# Mutating a minibinder against a phage integrase SAM-like domain

Target sequence: MTGIERNLVIQFEKIAKHVRENSFQSRKRYRWIFIQFLKFVAITYRLQNIKNLAEKHVIAYVTKLIDENKAQSTILSHLSVIRFYFTKIGLPEIAPNQEIFTMSKTLTKK

Starting binder sequence: SDAEHLRDLEAALARARADPSNLKAFFHLVMKYLPQTDDRATVRRMGQLLMQGFGVQQEAKAAQ

Modelled complex:
């Protein structure tokens, strides 16, 4: 883990240790997911301050997951976790989950 | 410029709708242009286009 990655993770951990919502198992998984996002942003954007996280970093991370052929449920889970911690850190709201294009909306429109 | 990048993304998405084998090119273009934009409205629009592309991918999988 590079110094930039470690620096962002340390900043996150200081905040996350006070987040007591959910079960211990869920918090462990949520933290792991958010740390994967932080590592990606640290490498790709060389971001040094967690307060500078923004929607563009989230979109970039989601694009990476889509390009790696991750399952829809995995991508949506990661988005949910990222939104959760953006709220806890006090970052601006991310756009809502997009409507996943499905046959229902297009086909039911007559 | 941001406007040119959005037009490129819209064109790439249109190609992916016509032929899902073009989805990789579209996703890679999003990854290329996002670091180059700071405008919040442009970022929001790129996210919307990304999720439309994800929808194309899911629809293509369902059709198999």
């Amino acid at each position: 883990m590079t110094g930039i990655e470690r620096n962002l993770v340390i900043q996150f951990e200081k905040i996350a240790k006070h987040v007591r919502e959910n079960s211990f198992q869920s918090r462990k998984r949520y933290r792991w997911i958010f740390i994967q996002f932080l590592k990606f942003v640290a490498i790709t954007y060389r971001l040094q301050n967690i307060k500078n996280l923004a929607e563009k970093h989230v979109i970039a991370y989601v694009t990476k997951l889509i390009d790696e052929n991750k399952a829809q449920s995995t991508i949506l889970s990661h988005l949910s976790v990222i939104r959760f911690y953006f709220t806890k850190i006090g970052l601006p709201e991310i756009a809502p989950n997009q409507e996943i294009f499905t046959m229902s909306k297009t086909l039911t429109k007559k | 410029s941001d406007a040119e990048h959005l037009r490129d993304l819209e064109a790439a998405l249109a190609r992916a709708r016509a032929d899902p084998s073009n989805l990789k090119a579209f996703f890679h273009l999003v990854m290329k242009y996002l670091p180059q934009t700071d405008d919040r409205a442009t970022v929001r629009r790129m996210g919307q286009l990304l999720m439309q592309g994800f929808g194309v991918q899911q629809e293509a999988k369902a059709a198999q």

The target is a phage integrase N-terminal SAM-like domain-containing protein from Moorellaceae, possibly just one domain of it. The 64-residue binder meets it with helices 2 and 3 and the loop between them. The target's site combines nonpolar residues, including I59, V62, I66, I75 and I100, with the charged E55, K56 and D67.

All structures and binding outcomes here are computed, not measured. Each variant is built from and compared with the baseline, the best design so far.

## R44E

R44, in binder helix 3, rests against target E55 and A95 and forms a salt bridge with E55. Relative to the baseline, the predicted binding outcome for R44E is a large loss.

The variant cannot be placed reliably on the target. Reversing the charge probably turns an attraction to E55 into repulsion, and we keep the arginine.

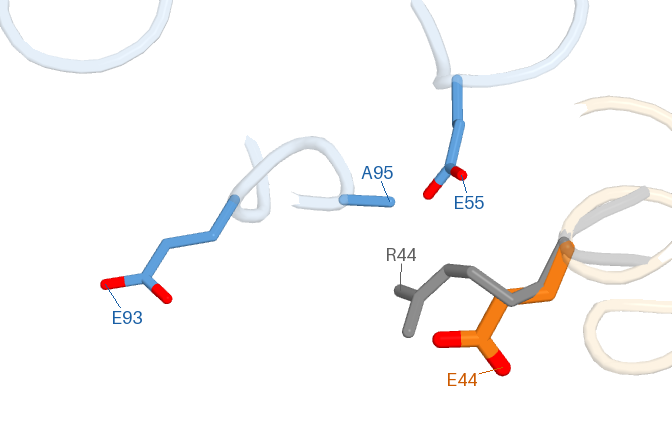
R44E overlaid on the earlier pose near target E55, E93 and A95, with the old side chain gray, the new one orange and target residues blue. The close-ups each come from a single predicted structure, whose polar contacts are dashed; the discussion ignores those that don't recur across predictions.

## M31I and L34Y

In binder helix 2, M31 touches target T63 and D67, while L34 lies against K56, I59 and A60. As I read the prediction, M31I with L34Y is a major loss for binding.

No dependable pose emerges. The branched isoleucine may lack methionine's reach, or tyrosine may crowd the space that leucine fills, but we cannot separate their effects.

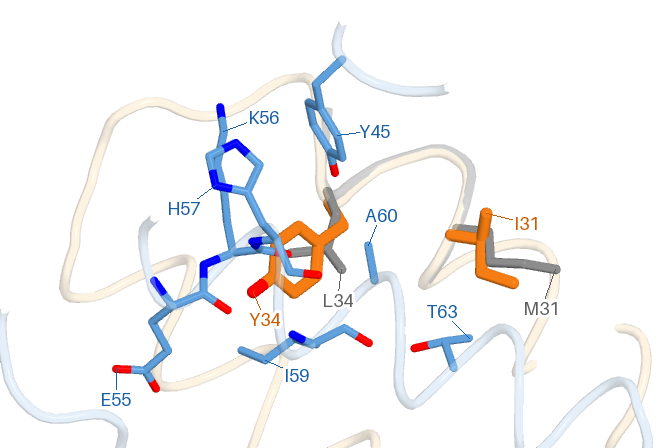
M31I and L34Y overlaid on the earlier pose, near target K56, I59, A60 and T63.

## T37I

T37, in the binder's loop, hydrogen bonds to target K56 through its backbone. If we introduce T37I, we can expect roughly steady binding.

Isoleucine makes the same backbone bond, which may be why the side chain matters little. With no advantage to the swap, the baseline keeps threonine.

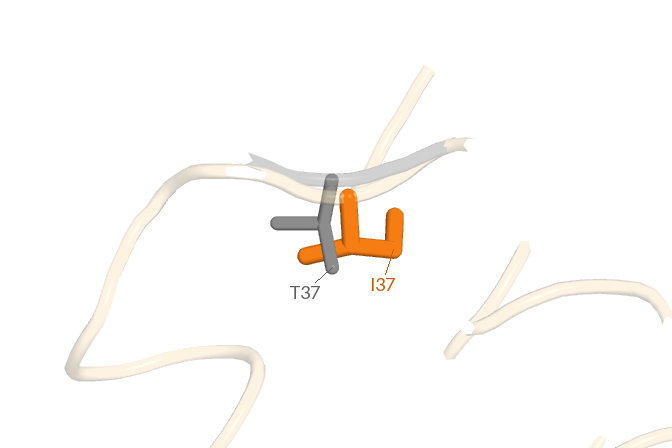
T37I, with no target residue near enough to draw.

## K24Q and F54L

K24, in binder helix 2, forms a salt bridge with target D67 and hydrogen bonds to its backbone. F54, in helix 3, nestles among target I66, Q72, I75 and I100. Given K24Q and F54L, the variant is expected to fall far short of the baseline in binding.

Its placement is too uncertain to assign contacts. It gives up both a positive charge and a broad aromatic surface, and either could be responsible.

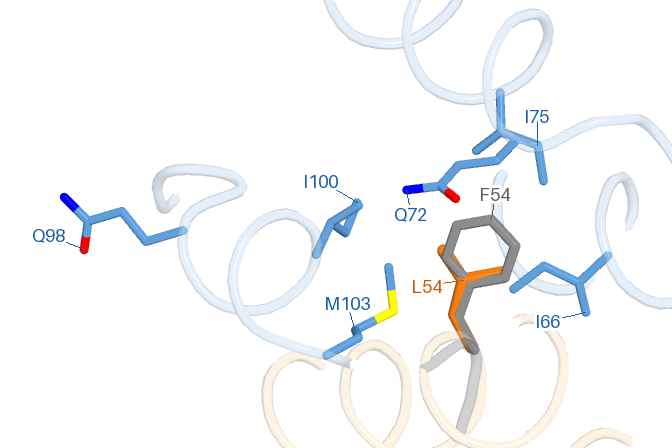
F54L among target I66, Q72, I75 and I100.

## F54Y

F54Y adds a hydroxyl to the binder ring that touches target I66, Q72, I75 and I100. Placed in the baseline, it shifts predicted binding very favorably.

Y54 lies against I66 and I75, and binder F27 gains contact with target T63. Tyrosine preserves the aromatic ring, and its polar tip may suit the edge of this nonpolar patch, though the contacts do not explain so large a gain. This variant becomes the baseline.

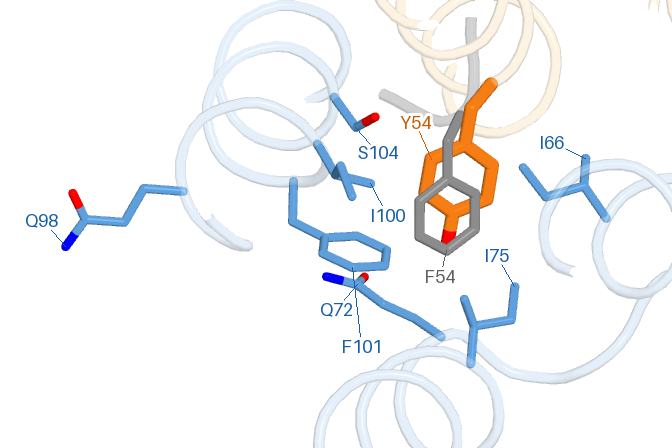
F54Y with target I66, Q72, I75, I100 and their neighbors.

## L34Y and P35Q

Binder L34 sits against target K56, I59 and A60, and its helix 2 neighbor P35 touches target Y45. Against the new baseline, the computed result of L34Y with P35Q is a loss of binding.

The binder adopts a different pose. Y34 meets target Q72 and I75, with a backbone hydrogen bond to Q72, while Q35 touches target I100 and M103 and bonds to the M103 backbone. Both variants containing L34Y lose the original pose, suggesting that the ring fits poorly there, although neither tests it alone.

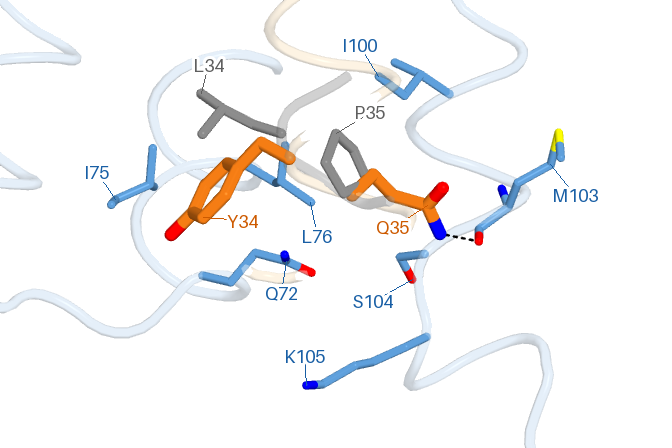
L34Y and P35Q near target Q72, I75, I100 and M103, with the old binder overlaid on the new pose.

## R40V and Q52I

In binder helix 3, R40 has no lasting contact with the target, and Q52 only grazes target L107. My reading is that R40V with Q52I is a large predicted loss for binding.

Neither new residue engages the target consistently, so contacts leave this unexplained. Valine and isoleucine both branch close to the backbone, which may destabilize the helix.

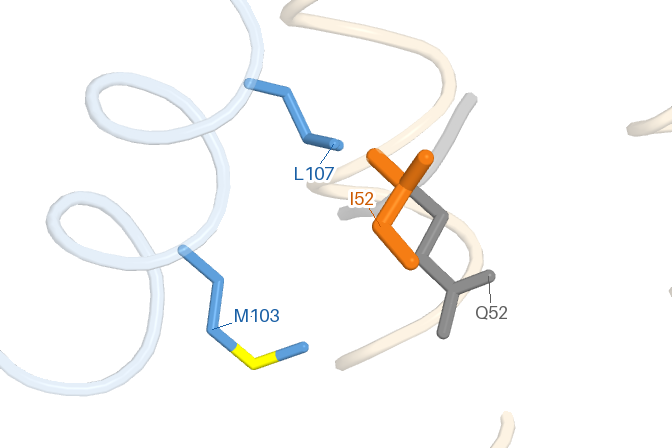
Q52I beside target M103 and L107.

## Y54I and Q58H

Binder Y54 leans on target I66 and I75, while Q58, one helical turn along, has no regular partner. If we introduce Y54I and Q58H, we should expect much looser binding.

The model finds no convincing pose. Losing the aromatic ring is a plausible cause, as in the variant containing F54L, but the histidine may contribute.

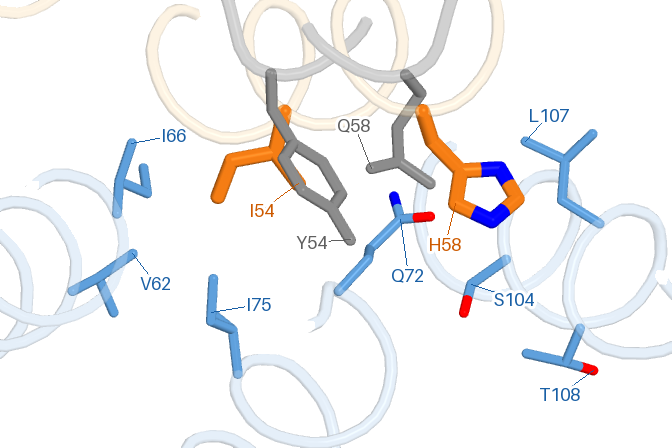
Y54I and Q58H with target I66, Q72, I75, L107 and T108.

## Q52W and Q58L

Binder Q52 brushes target L107, and Q58 makes no stable contact. With Q52W and Q58L, the variant is predicted to trail the baseline in binding.

W52 reaches target M103, and L58 reaches T108. However, binder F27 loses target D67, M31 loses K64, and Q57 loses its hydrogen bond to the I66 backbone. The new nonpolar contacts seem to come at the cost of more useful ones elsewhere.

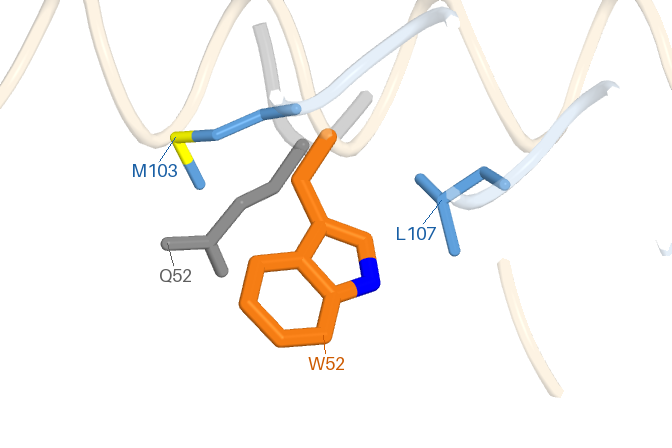
Q52W beside target M103 and L107.

## M31A and E59A

In the baseline, binder M31 spans target T63, K64 and D67, and E59, in helix 3, touches target L107. Putting M31A and E59A into this design moves computed binding sharply for the worse.

A31 hardly reaches T63, A59 has no consistent partner, and binder F27 loses target T63 and D67. Alanine probably leaves a gap at position 31, though the shortening at 59 may share the blame.

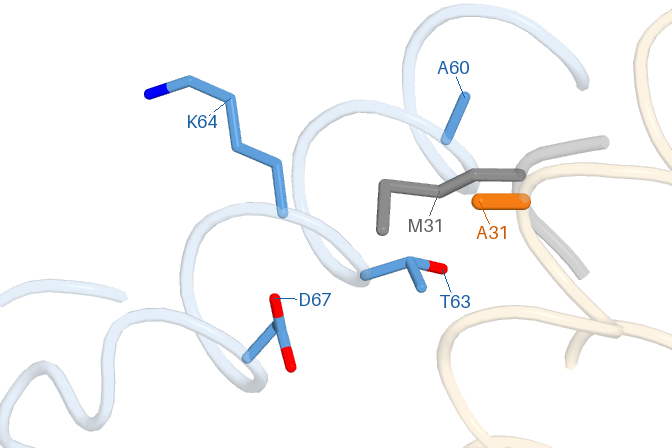
M31A facing target A60, T63, K64 and D67.

## H5R and P35K

H5, in binder helix 1, has no sustained target contact, while P35 rests on target Y45. Compared with the baseline, the modelled binding outcome for H5R with P35K is a gain.

R5 remains unengaged, but K35 lies along both T44 and Y45. Binder K24 adds packing against target D67, L34 a backbone hydrogen bond to K56, and Q58 a contact with L107. Replacing proline may relax the helix while supplying a longer side chain, although an effect of R5 cannot be excluded. Both mutations carry forward.

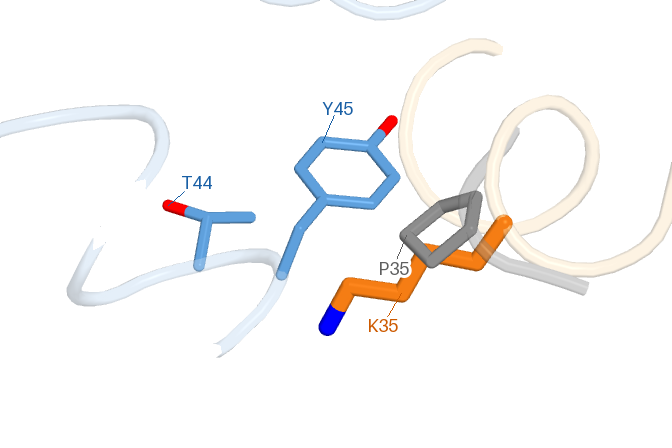
P35K next to target T44 and Y45.

## Q48R and E59L

In binder helix 3, Q48 hydrogen bonds to the backbone of target E99, and E59 now lacks a steady partner. The way I see it, Q48R with E59L is a predicted gain for binding.

R48 only skims target E99 and I100, and L59 holds no contact. Elsewhere, binder M31 gains target F40 and A60, and K35 bonds to the T44 backbone, while L34 and V43 lose their packing against target K56 and E55, respectively.

The mutated residues' contacts do not explain the gain. Both changes make the binder more positive, which may suit the target's nearby glutamates. Both join the baseline.

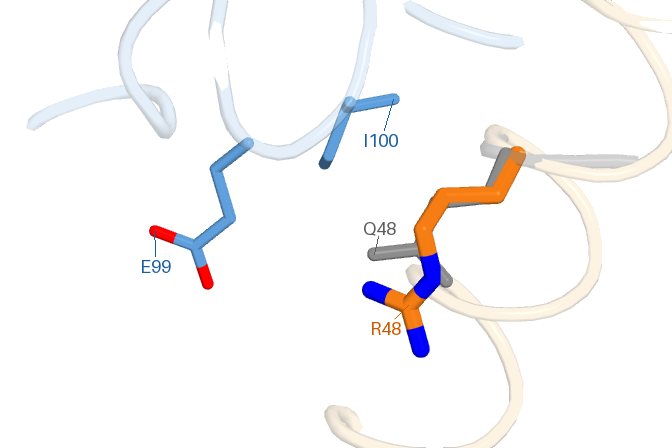
Q48R near target E99 and I100.

## Q57P

Q57, in binder helix 3, hydrogen bonds to target N69 and the backbone of I66. Introduce Q57P, and the prediction is much weaker binding.

Proline makes neither bond. Binder F27 also loses target D67, and M31 loses F40 and A60, although L34 and V43 recover their packing. The likely cost is twofold: proline removes glutamine's amide and, lacking a backbone NH, can distort the helix.

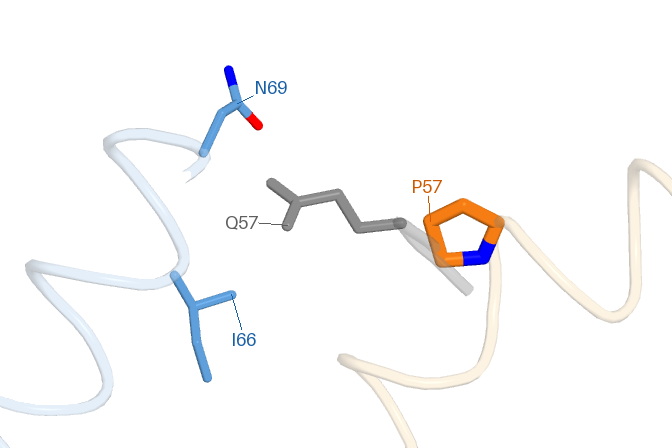
Q57P beside target I66 and N69.

## K24M and K35Q

Binder K24 holds target D67 through a salt bridge and a hydrogen bond, while K35 touches target T44 and Y45 and bonds to the T44 backbone. Given K24M and K35Q, binding is expected to fall well below the baseline's.

M24 scarcely meets D67, and Q35 retains only Y45. Binder M31 loses target F40 and A60, and L34 loses its bond to K56. The missing salt bridge is a reasonable suspect, but the two lysines are removed together.

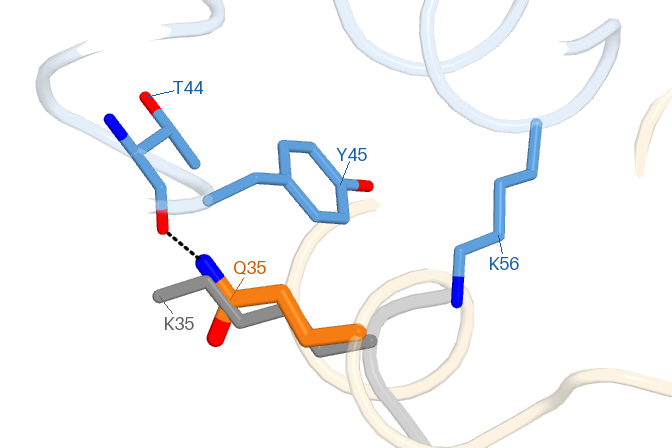
K35Q with target T44, Y45 and K56.

## R44W and Q52Y

Binder R44 now forms salt bridges with target E55 and E99 and lies against E55, A95 and I100, whereas Q52 has no stable partner. Adding R44W and Q52Y to the baseline shifts modelled binding very unfavorably.

The pose moves, leaving W44 unengaged and Y52 against target L107. Binder M31 again loses F40 and A60, and L34 its bond to K56. Together with R44E, this suggests that position 44 needs a positive charge, which bulk cannot replace, though Q52Y may also matter.

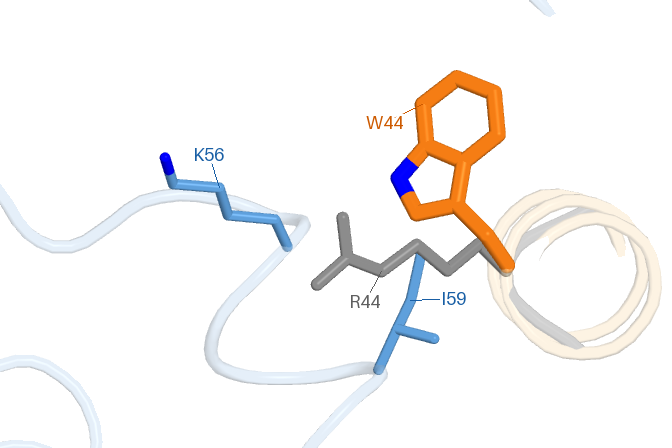
R44W with target K56 and I59, the old binder overlaid on the new pose.

## Y54M

Binder Y54 now contacts target I66, Q72, I75 and M103 and hydrogen bonds to the Q72 backbone. With the baseline as our reference, the predicted outcome for Y54M is a large loss of binding.

M54 touches only I66 and Q72. Binder R44 loses target E99 and I100, and M51 loses I66, while R48 picks up the E99 salt bridge and L34 and V43 regain packing. Flexible methionine apparently cannot stand in for a flat ring with a hydroxyl, so tyrosine stays.

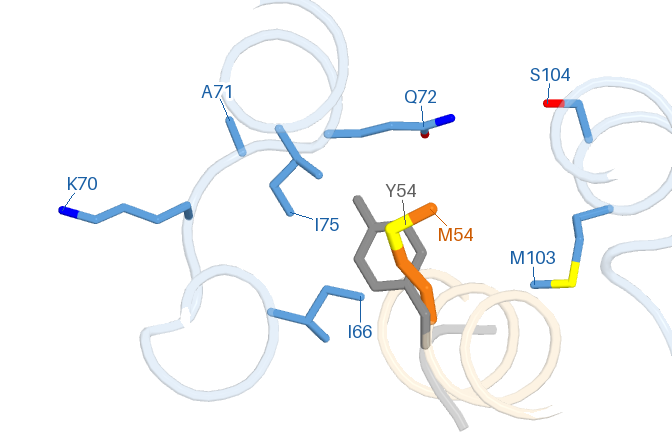
Y54M among target I66, Q72, I75 and M103.

## The resulting design

The best design overall: SDAERLRDLEAALARARADPSNLKAFFHLVMKYLKQTDDRATVRRMGRLLMQGYGVQQLAKAAQ

It carries H5R, P35K, Q48R, F54Y and E59L. It is predicted to bind far better than the starting design, and its interface is modelled with confidence.

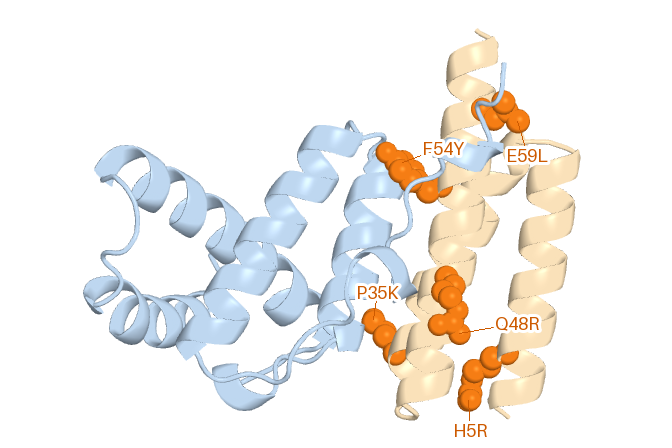
The final complex, with the target pale blue, the binder pale orange and side chains that differ from the start as orange spheres.

## What this target wants

The predictions favor an aromatic ring at binder position 54, preferably tyrosine, against target I66, Q72 and I75. Nonpolar M31 and L34 cover the target helix around A60, supported by binder F27, V30, L50 and M51, which go untested.

Around this core, they favor complementary polar groups: binder R44 for target E55 and E99, K24 for D67, and Q57 for N69 and the I66 backbone. Binder D38 pairs with target K56, and K35 fits along T44 and Y45. The evidence for positions 24, 31, 34 and 35 comes only from paired mutations, as does the hint that extra positive charge helps. Position 37 bonds through its backbone and accepts isoleucine.

The predictions argue against removing those salt bridges, replacing the ring at 54 or putting proline at 57. More tentatively, they discourage a shorter side chain at 31, tyrosine at 34, and bulky or branched hydrophobic residues at 52.